# Fitting a helical minibinder to a photolyase

A phenylalanine sits just past a pair of arginines, an oily ring beside flexible positive charges. It is our landmark on the target, deoxyribodipyrimidine photo-lyase from an Armatimonadota bacterium.

Here is the target: MKQVVWLLEDSLGPIDPALKALTEAPAVYIYDEERLRTHPTSFKRLFFIYESLVETFAGRSAPCEIRRGNLVREMIDFCRKYGAEEIHVTRSPSPAYRLWTEQLRHTLVVVEYAPETLVKWSGRPPRRFLELWERAYPQLLPEAGAASDEAEES

And here is the starting minibinder, 63 residues long: MFRSELYEEALEAANPEDRKHLRKAQRFFEREGEKALKRGDFKRVMQLDSASNLILTEYLEFQ

Co-folded model of the target and the binder:
Amino acid sequence: MKQVVWLLEDSLGPIDPALKALTEAPAVYIYDEERLRTHPTSFKRLFFIYESLVETFAGRSAPCEIRRGNLVREMIDFCRKYGAEEIHVTRSPSPAYRLWTEQLRHTLVVVEYAPETLVKWSGRPPRRFLELWERAYPQLLPEAGAASDEAEES
Amino acid sequence: MFRSELYEEALEAANPEDRKHLRKAQRFFEREGEKALKRGDFKRVMQLDSASNLILTEYLEFQ
Repeated sequence: MKQVVWLLEDSLGPIDPALKALTEAPAVYIYDEERLRTHPTSFKRLFFIYESLVETFAGRSAPCEIRRGNLVREMIDFCRKYGAEEIHVTRSPSPAYRLWTEQLRHTLVVVEYAPETLVKWSGRPPRRFLELWERAYPQLLPEAGAASDEAEES
Repeated sequence: MFRSELYEEALEAANPEDRKHLRKAQRFFEREGEKALKRGDFKRVMQLDSASNLILTEYLEFQ
């Protein structure tokens, strides 16, 4: 059964869990035109996404494509082009992702991977943003001075 | 480099005090992301972006 990787802007990078799992599968990123029209993205962010895609695709021997259009239609067309029945994707927190996967699951299998993140979450839901931020912030700090090396903890 | 959709939704849902802290958090992510990008630390940029989206989504679900 042939498989493809669907890349989302939330998880761009060569260490993306789905990309790592499927080193030889075709991969695609899709600029969704409707979302771009209704939720304009700054030029800086579009440029960041493009540069990130270039770095993410570098070194892969498998086909990698950047497409633009209706995301669901383009994703189905990409799967058809490569004879794939499974879409492998790292889960996104975006509301658009939930809507897209619901639509895609009418036709294709969507296999989700857990995202790699700096912030780990447990305990009761916080009531205020500051409470949430106070839990998250220490986990986001860079290792200035190397005292709390992440590799040392693995 | 922030997800403008999630950030804007969070600002709209937030009370004034939370909105203040949301803006501070956004500046942190923008600053740290820019520093990491200038150093070519793509992994850190991606991790910061993912963490930002997770925090915003969690906040929105609480509201």

Every structure and outcome here comes from a prediction model, so take them as plausible estimates that nobody has measured. Each candidate carries mutations made to the current lead, the best binder so far.

## The second helix and the amino terminus

We begin with Asp18 to Met, in the second helix of a binder that the model cannot place reliably. The mutation is predicted to diminish binding. The placement stays uncertain, leaving no contacts to interpret, and we keep Asp18.

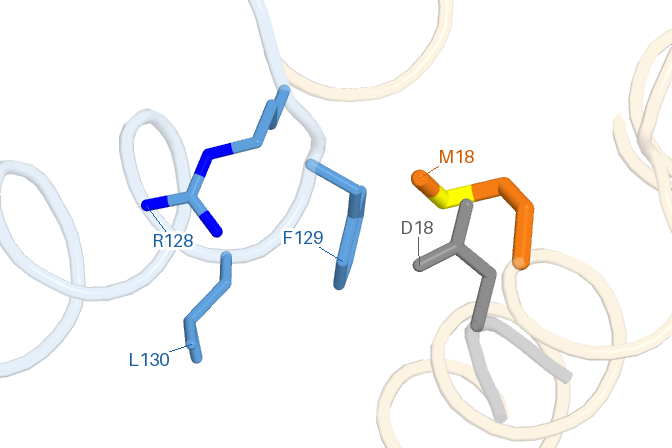
Asp18 to Met, with the old side chain in gray, the new one in orange, and target Arg128, Phe129 and Leu130 in blue. Here and below, any dashes link polar atoms that lie close in one sampled model; only those that persist from model to model count as bonds in the text.

Next comes Arg3 to Glu, in the opening loop, again with no dependable contacts beforehand. The calculation favors it, and it becomes the current lead. The binder now has a defined pose, with Glu3 grazing target Ser42. Perhaps the reversed charge suits a neighborhood that includes target Arg45.

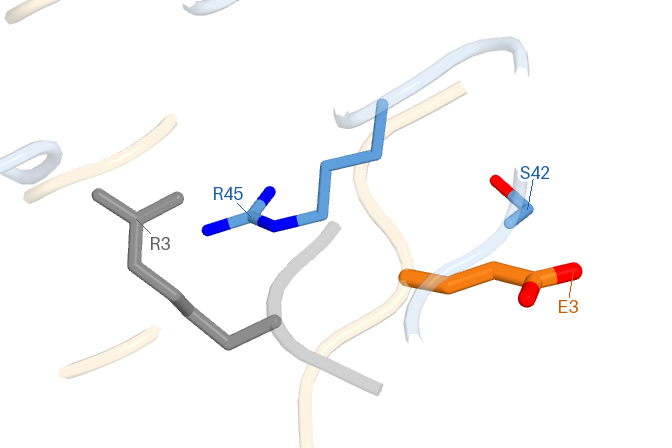
Arg3 to Glu near target Ser42 and Arg45, with the old binder overlaid on the new pose.

Lys35 to Ala trims a second-helix residue that has no lasting contact with the target. This is predicted to be neutral. Alanine finds no partner either, and although binder Glu3 gains a salt bridge to target Arg35, we keep the lysine.

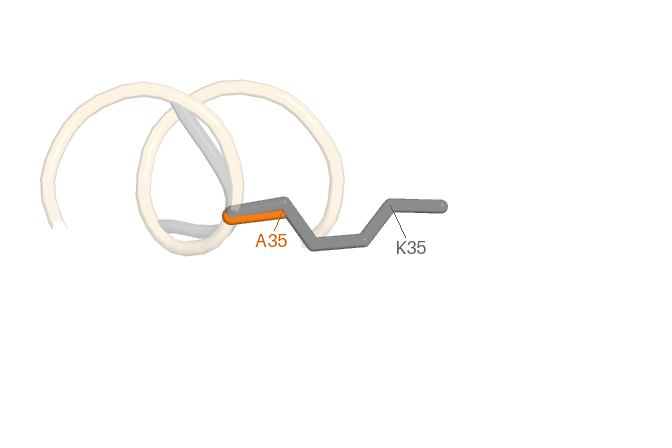
Lys35 to Ala, with the old binder overlaid on the new pose and no target residue close enough to draw.

## The third helix and its surroundings

Now take Leu54 to Gln with Thr57 to Asn, where the old residues rest on target Trp121 and Pro93, respectively. Together they are predicted to boost binding, and both carry forward. Gln54 lies against target Thr117 and hydrogen-bonds to the backbone of Val119, while Asn57 keeps the Pro93 contact and bonds to its backbone. Amides plausibly suit these exposed backbone groups, though we cannot divide the credit.

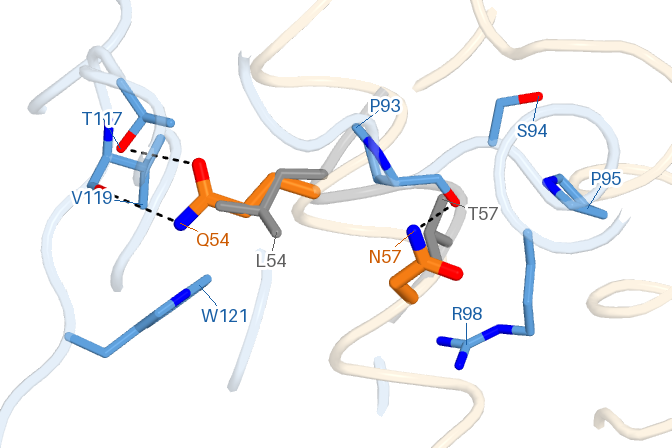
Leu54 to Gln and Thr57 to Asn, with target Pro93, Thr117, Val119 and Trp121.

The next candidate combines Glu3 to Ala, Leu22 to Trp, Leu37 to Glu and Ser50 to Tyr. Beforehand, Glu3 bonds to target Arg35 and Ser94, Leu22 touches Phe129, Leu37 meets Lys44 and Phe48, and Ser50 skims Asp10 and Pro93. By the model, the candidate is about as likely to bind, so the current lead stands. In a shifted pose, Tyr50 covers target Asp10, Pro93 and Thr117, Trp22 stays on Phe129, Glu37 bonds to Ser42, and Ala3 loses its partners. Gains and losses may cancel.

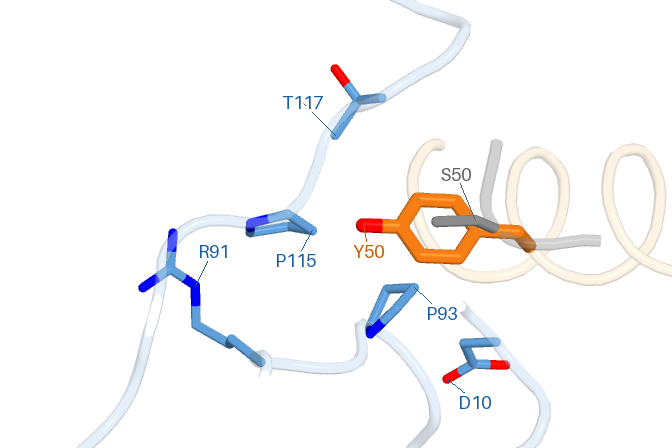
Ser50 to Tyr, with target Asp10, Pro93 and Thr117.

What about Lys43 to Met, where the lysine only brushes target Ile15? The calculation is indifferent. Methionine settles against target Pro14, apparently to little effect, and is not kept.

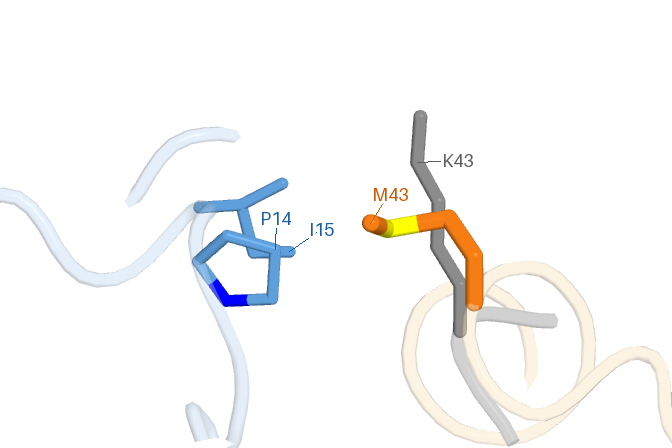
Lys43 to Met beside target Pro14 and Ile15.

Leu37 to Glu returns, now with Asp49 to Asn. The leucine rests on target Lys44 and Phe48, and the aspartate forms a salt bridge with Arg45. The pair is predicted to be beneficial and joins the current lead. Yet Glu37 only grazes target Ser42, and Asn49 hardly reaches Arg45. The local contacts don't explain the gain, though new packing elsewhere, binder Glu3 on target Pro95 and binder Ala51 on target Leu118, may contribute.

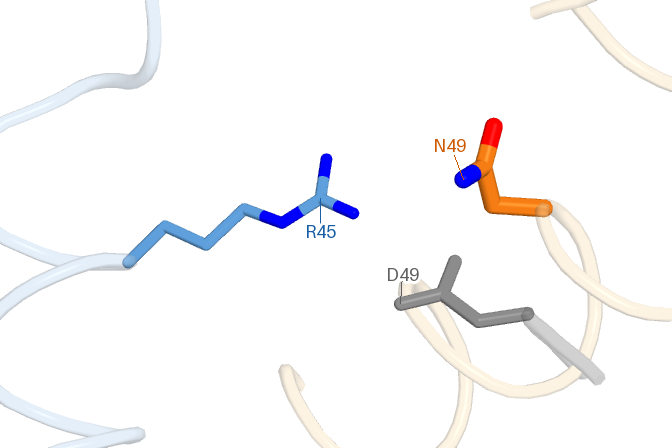
Asp49 to Asn beside target Arg45.

## The polar rim and the hydrophobic patches

Glu9 to Asp shortens a first-helix residue with no stable partner on the target. The calculation disfavors it, so Glu9 stays. Aspartate also lacks a partner, but binder Asn57 loses its hydrogen bond to the backbone of target Pro93, which suggests an indirect cost.

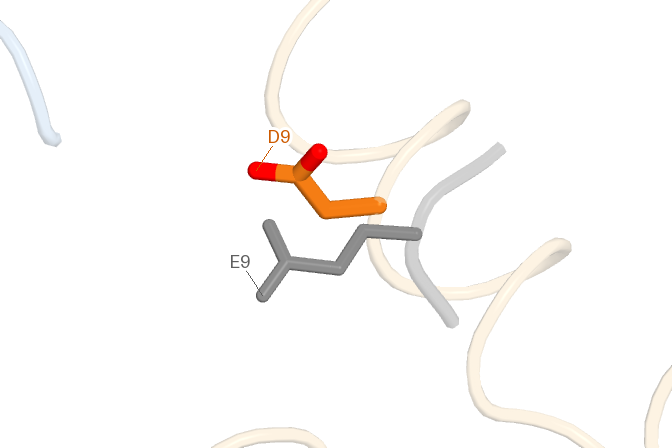
Glu9 to Asp, with no target residue close enough to draw.

Gln47 to Trp enlarges a third-helix residue lying against target Leu118. Predicted binding is essentially unchanged, and we keep glutamine. The indole reaches both Leu118 and Leu140 of the target, but the pose moves and binder Phe42 leaves target Phe48. The extra packing may simply offset what is lost.

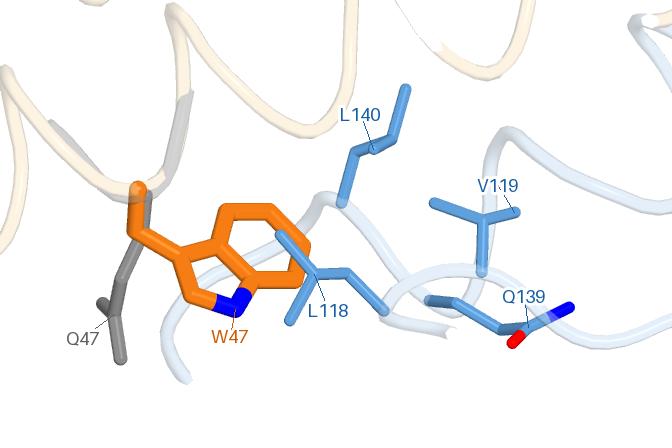
Gln47 to Trp near target Leu118 and Leu140, with the old binder overlaid on the new pose.

Consider Met46 to Tyr with Ile55 to Tyr, on the same helix. Methionine contacts target Phe48 and Ile49, while isoleucine nestles among Phe129, Leu132, Trp133 and Ala136. This candidate is far less likely to bind, by the model, and is dropped. No reliable pose remains. Probably at least one of these snug sites cannot accept a bulky ring with a hydroxyl, but we cannot say which.

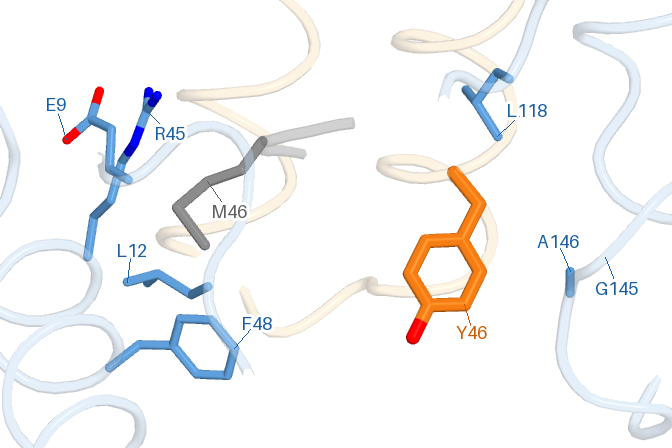
Met46 to Tyr near target Leu12, Arg45 and Phe48, with the variant overlaid on the earlier pose.

Glu5 to Asp comes with Leu48 to Arg, at positions that lightly touch target His39 and Leu118, respectively. The combination is predicted to be strongly deleterious, and neither is kept. Asp5 actually gains bonds to target Arg35 and His39, but Arg48 has no steady partner, the pose shifts, and binder Asn57 again loses its backbone bond. New local bonds seemingly need not improve the overall fit.

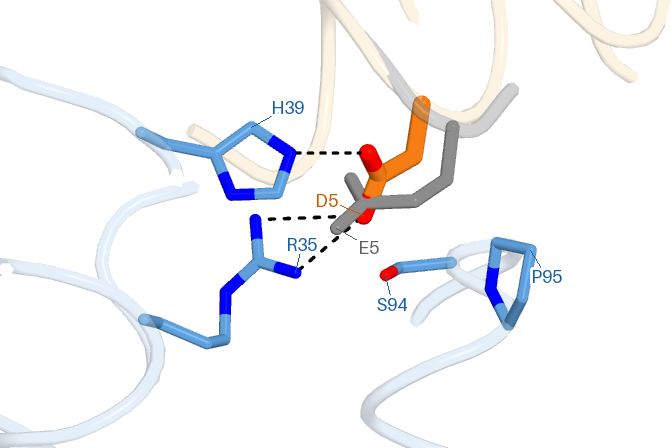
Glu5 to Asp near target Arg35 and His39, with the old binder overlaid on the new pose.

On the second helix, we have Glu17 to Val and Phe28 to Tyr. The glutamate just reaches target Arg128, and the ring lies against Trp133, Tyr137 and Leu140. These mutations are predicted to diminish binding sharply, so both are set aside. Val17 loses touch with the target, while Tyr28 keeps the same neighbors. The cost could come from removing a charge near an arginine, putting a hydroxyl in an oily patch, or both.

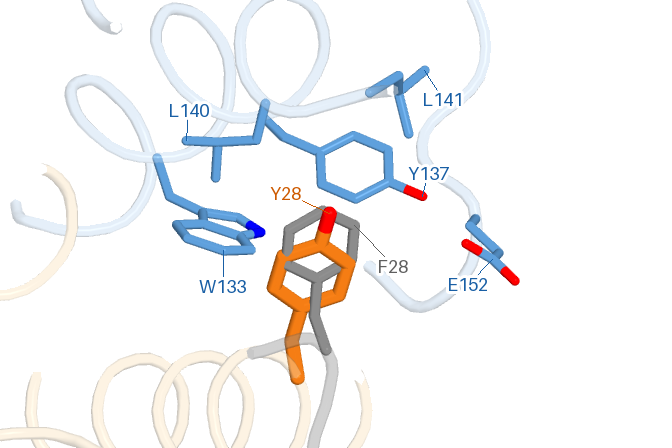
Phe28 to Tyr among target Trp133, Tyr137 and Leu140.

## The target's long loop and the opposite rim

Here we combine Glu5 to Ala, Ala25 to Met, Val45 to Leu and Glu58 to Gln. Glu5 skims target His39, Ala25 meets Phe129 and Trp133, Val45 grazes Arg45, and Glu58 rests on Leu132. The set is favored by the calculation and becomes the current lead. The pose shifts, and Gln58 hydrogen-bonds to the backbone of target Leu118 and Val119. Met25 keeps the same aromatic partners, Ala5 meets target Arg35 and His39, and Leu45 brushes Phe48. Another amide on the backbone is an appealing explanation, but no mutation is isolated.

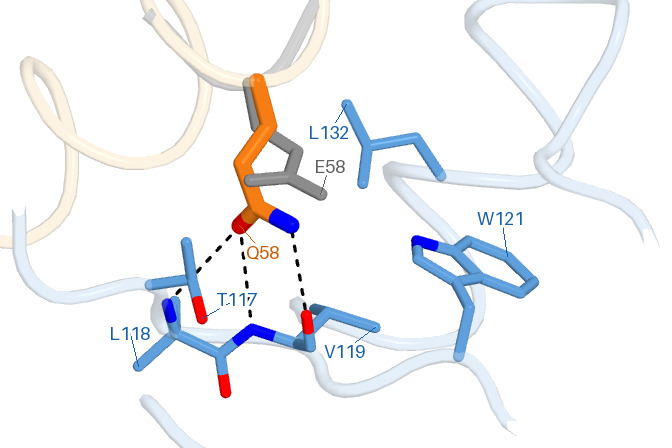
Glu58 to Gln near target Thr117, Leu118, Val119 and Leu132, with the old binder overlaid on the new pose.

Ser4 to Trp changes a loop residue that sits against target Arg45. The calculation strongly disfavors it, and serine stays. Tryptophan finds no lasting contact, the binder moves, and its Glu9 loses a salt bridge to target Arg35. The ring is probably too large for the space serine occupies.

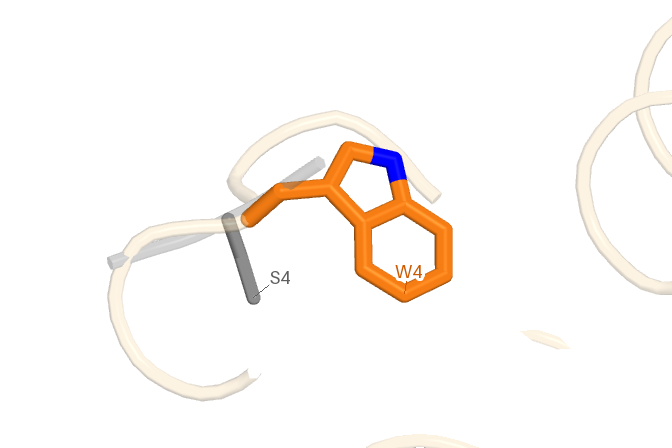
Ser4 to Trp, with the old binder overlaid on the new pose and no target residue close enough to draw.

Tyr59 to Trp alters a third-helix ring that touches our landmark, target Phe129. It is predicted to boost binding, and we carry it forward. Tryptophan spans target Pro126, Arg128, Phe129 and Leu132, and binder Glu17 gains a salt bridge to that arginine. The broader ring likely covers this surface more fully.

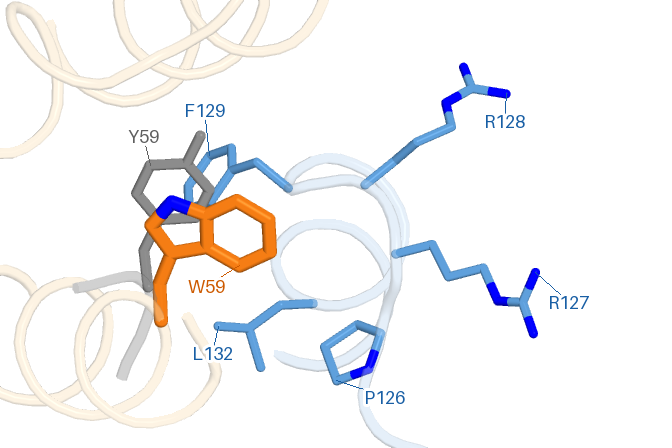
Tyr59 to Trp, with target Pro126, Arg128, Phe129 and Leu132.

Glu9 to Asp comes up again, but now the glutamate forms a salt bridge with target Arg35 and a hydrogen bond with Ser94. This time it is predicted to be neutral, and the current lead stands. Aspartate keeps only the Ser94 bond, so the salt bridge may be worth little. The effect of this mutation appears to depend on the surrounding design.

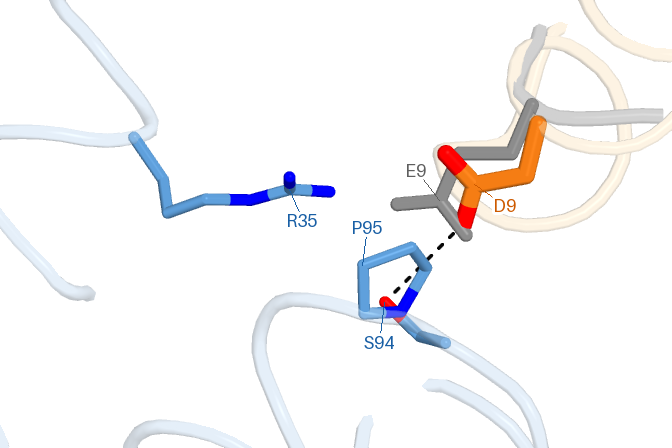
Glu9 to Asp, with target Arg35, Ser94 and Pro95.

## The whole interface

The best design overall is the candidate that introduces Trp59. It has a confidently modelled interface and is far more likely to bind than the start, by the model.

Its sequence is: MFESALYEEALEAANPEDRKHLRKMQRFFEREGEKAEKRGDFKRLMQLNSASNQILNQWLEFQ

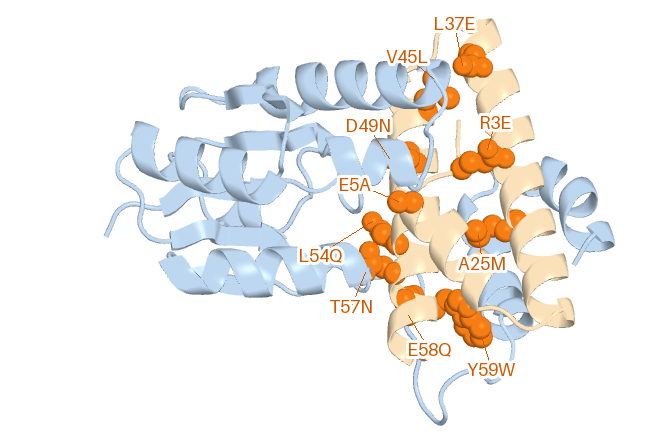
The final complex, with the target in pale blue, the binder in pale orange, and side chains that differ from the start as orange spheres.

So what does this target want? The predictions favor hydrophobic cover around target Phe129 and Trp133, supplied by binder Leu22, Met25, Phe28, Phe29, Ile55 and Trp59. Of these, only the tryptophan has its benefit isolated by a single mutation. Binder Phe42 and Met46 cover a second patch at target Phe48.

Along the target's exposed loops, the favored designs carry amides: Gln54 and Gln58 bond to the backbone of target Leu118 and Val119, while Asn57 ends up resting on target Pro93 and Pro115. Around the edges, acids meet bases, with binder Glu17, Glu37 and Glu61 paired to target Arg128, Lys44 and Arg91, though none is tested alone.

The predictions argue against tryptophan at binder position 4 and methionine at 18. They also disfavor three pairs in which the blame is unresolved: tyrosines at 46 and 55, Val17 with Tyr28, and Asp5 with Arg48. Extra bulk is favored where it extends an existing contact while the binder holds its pose.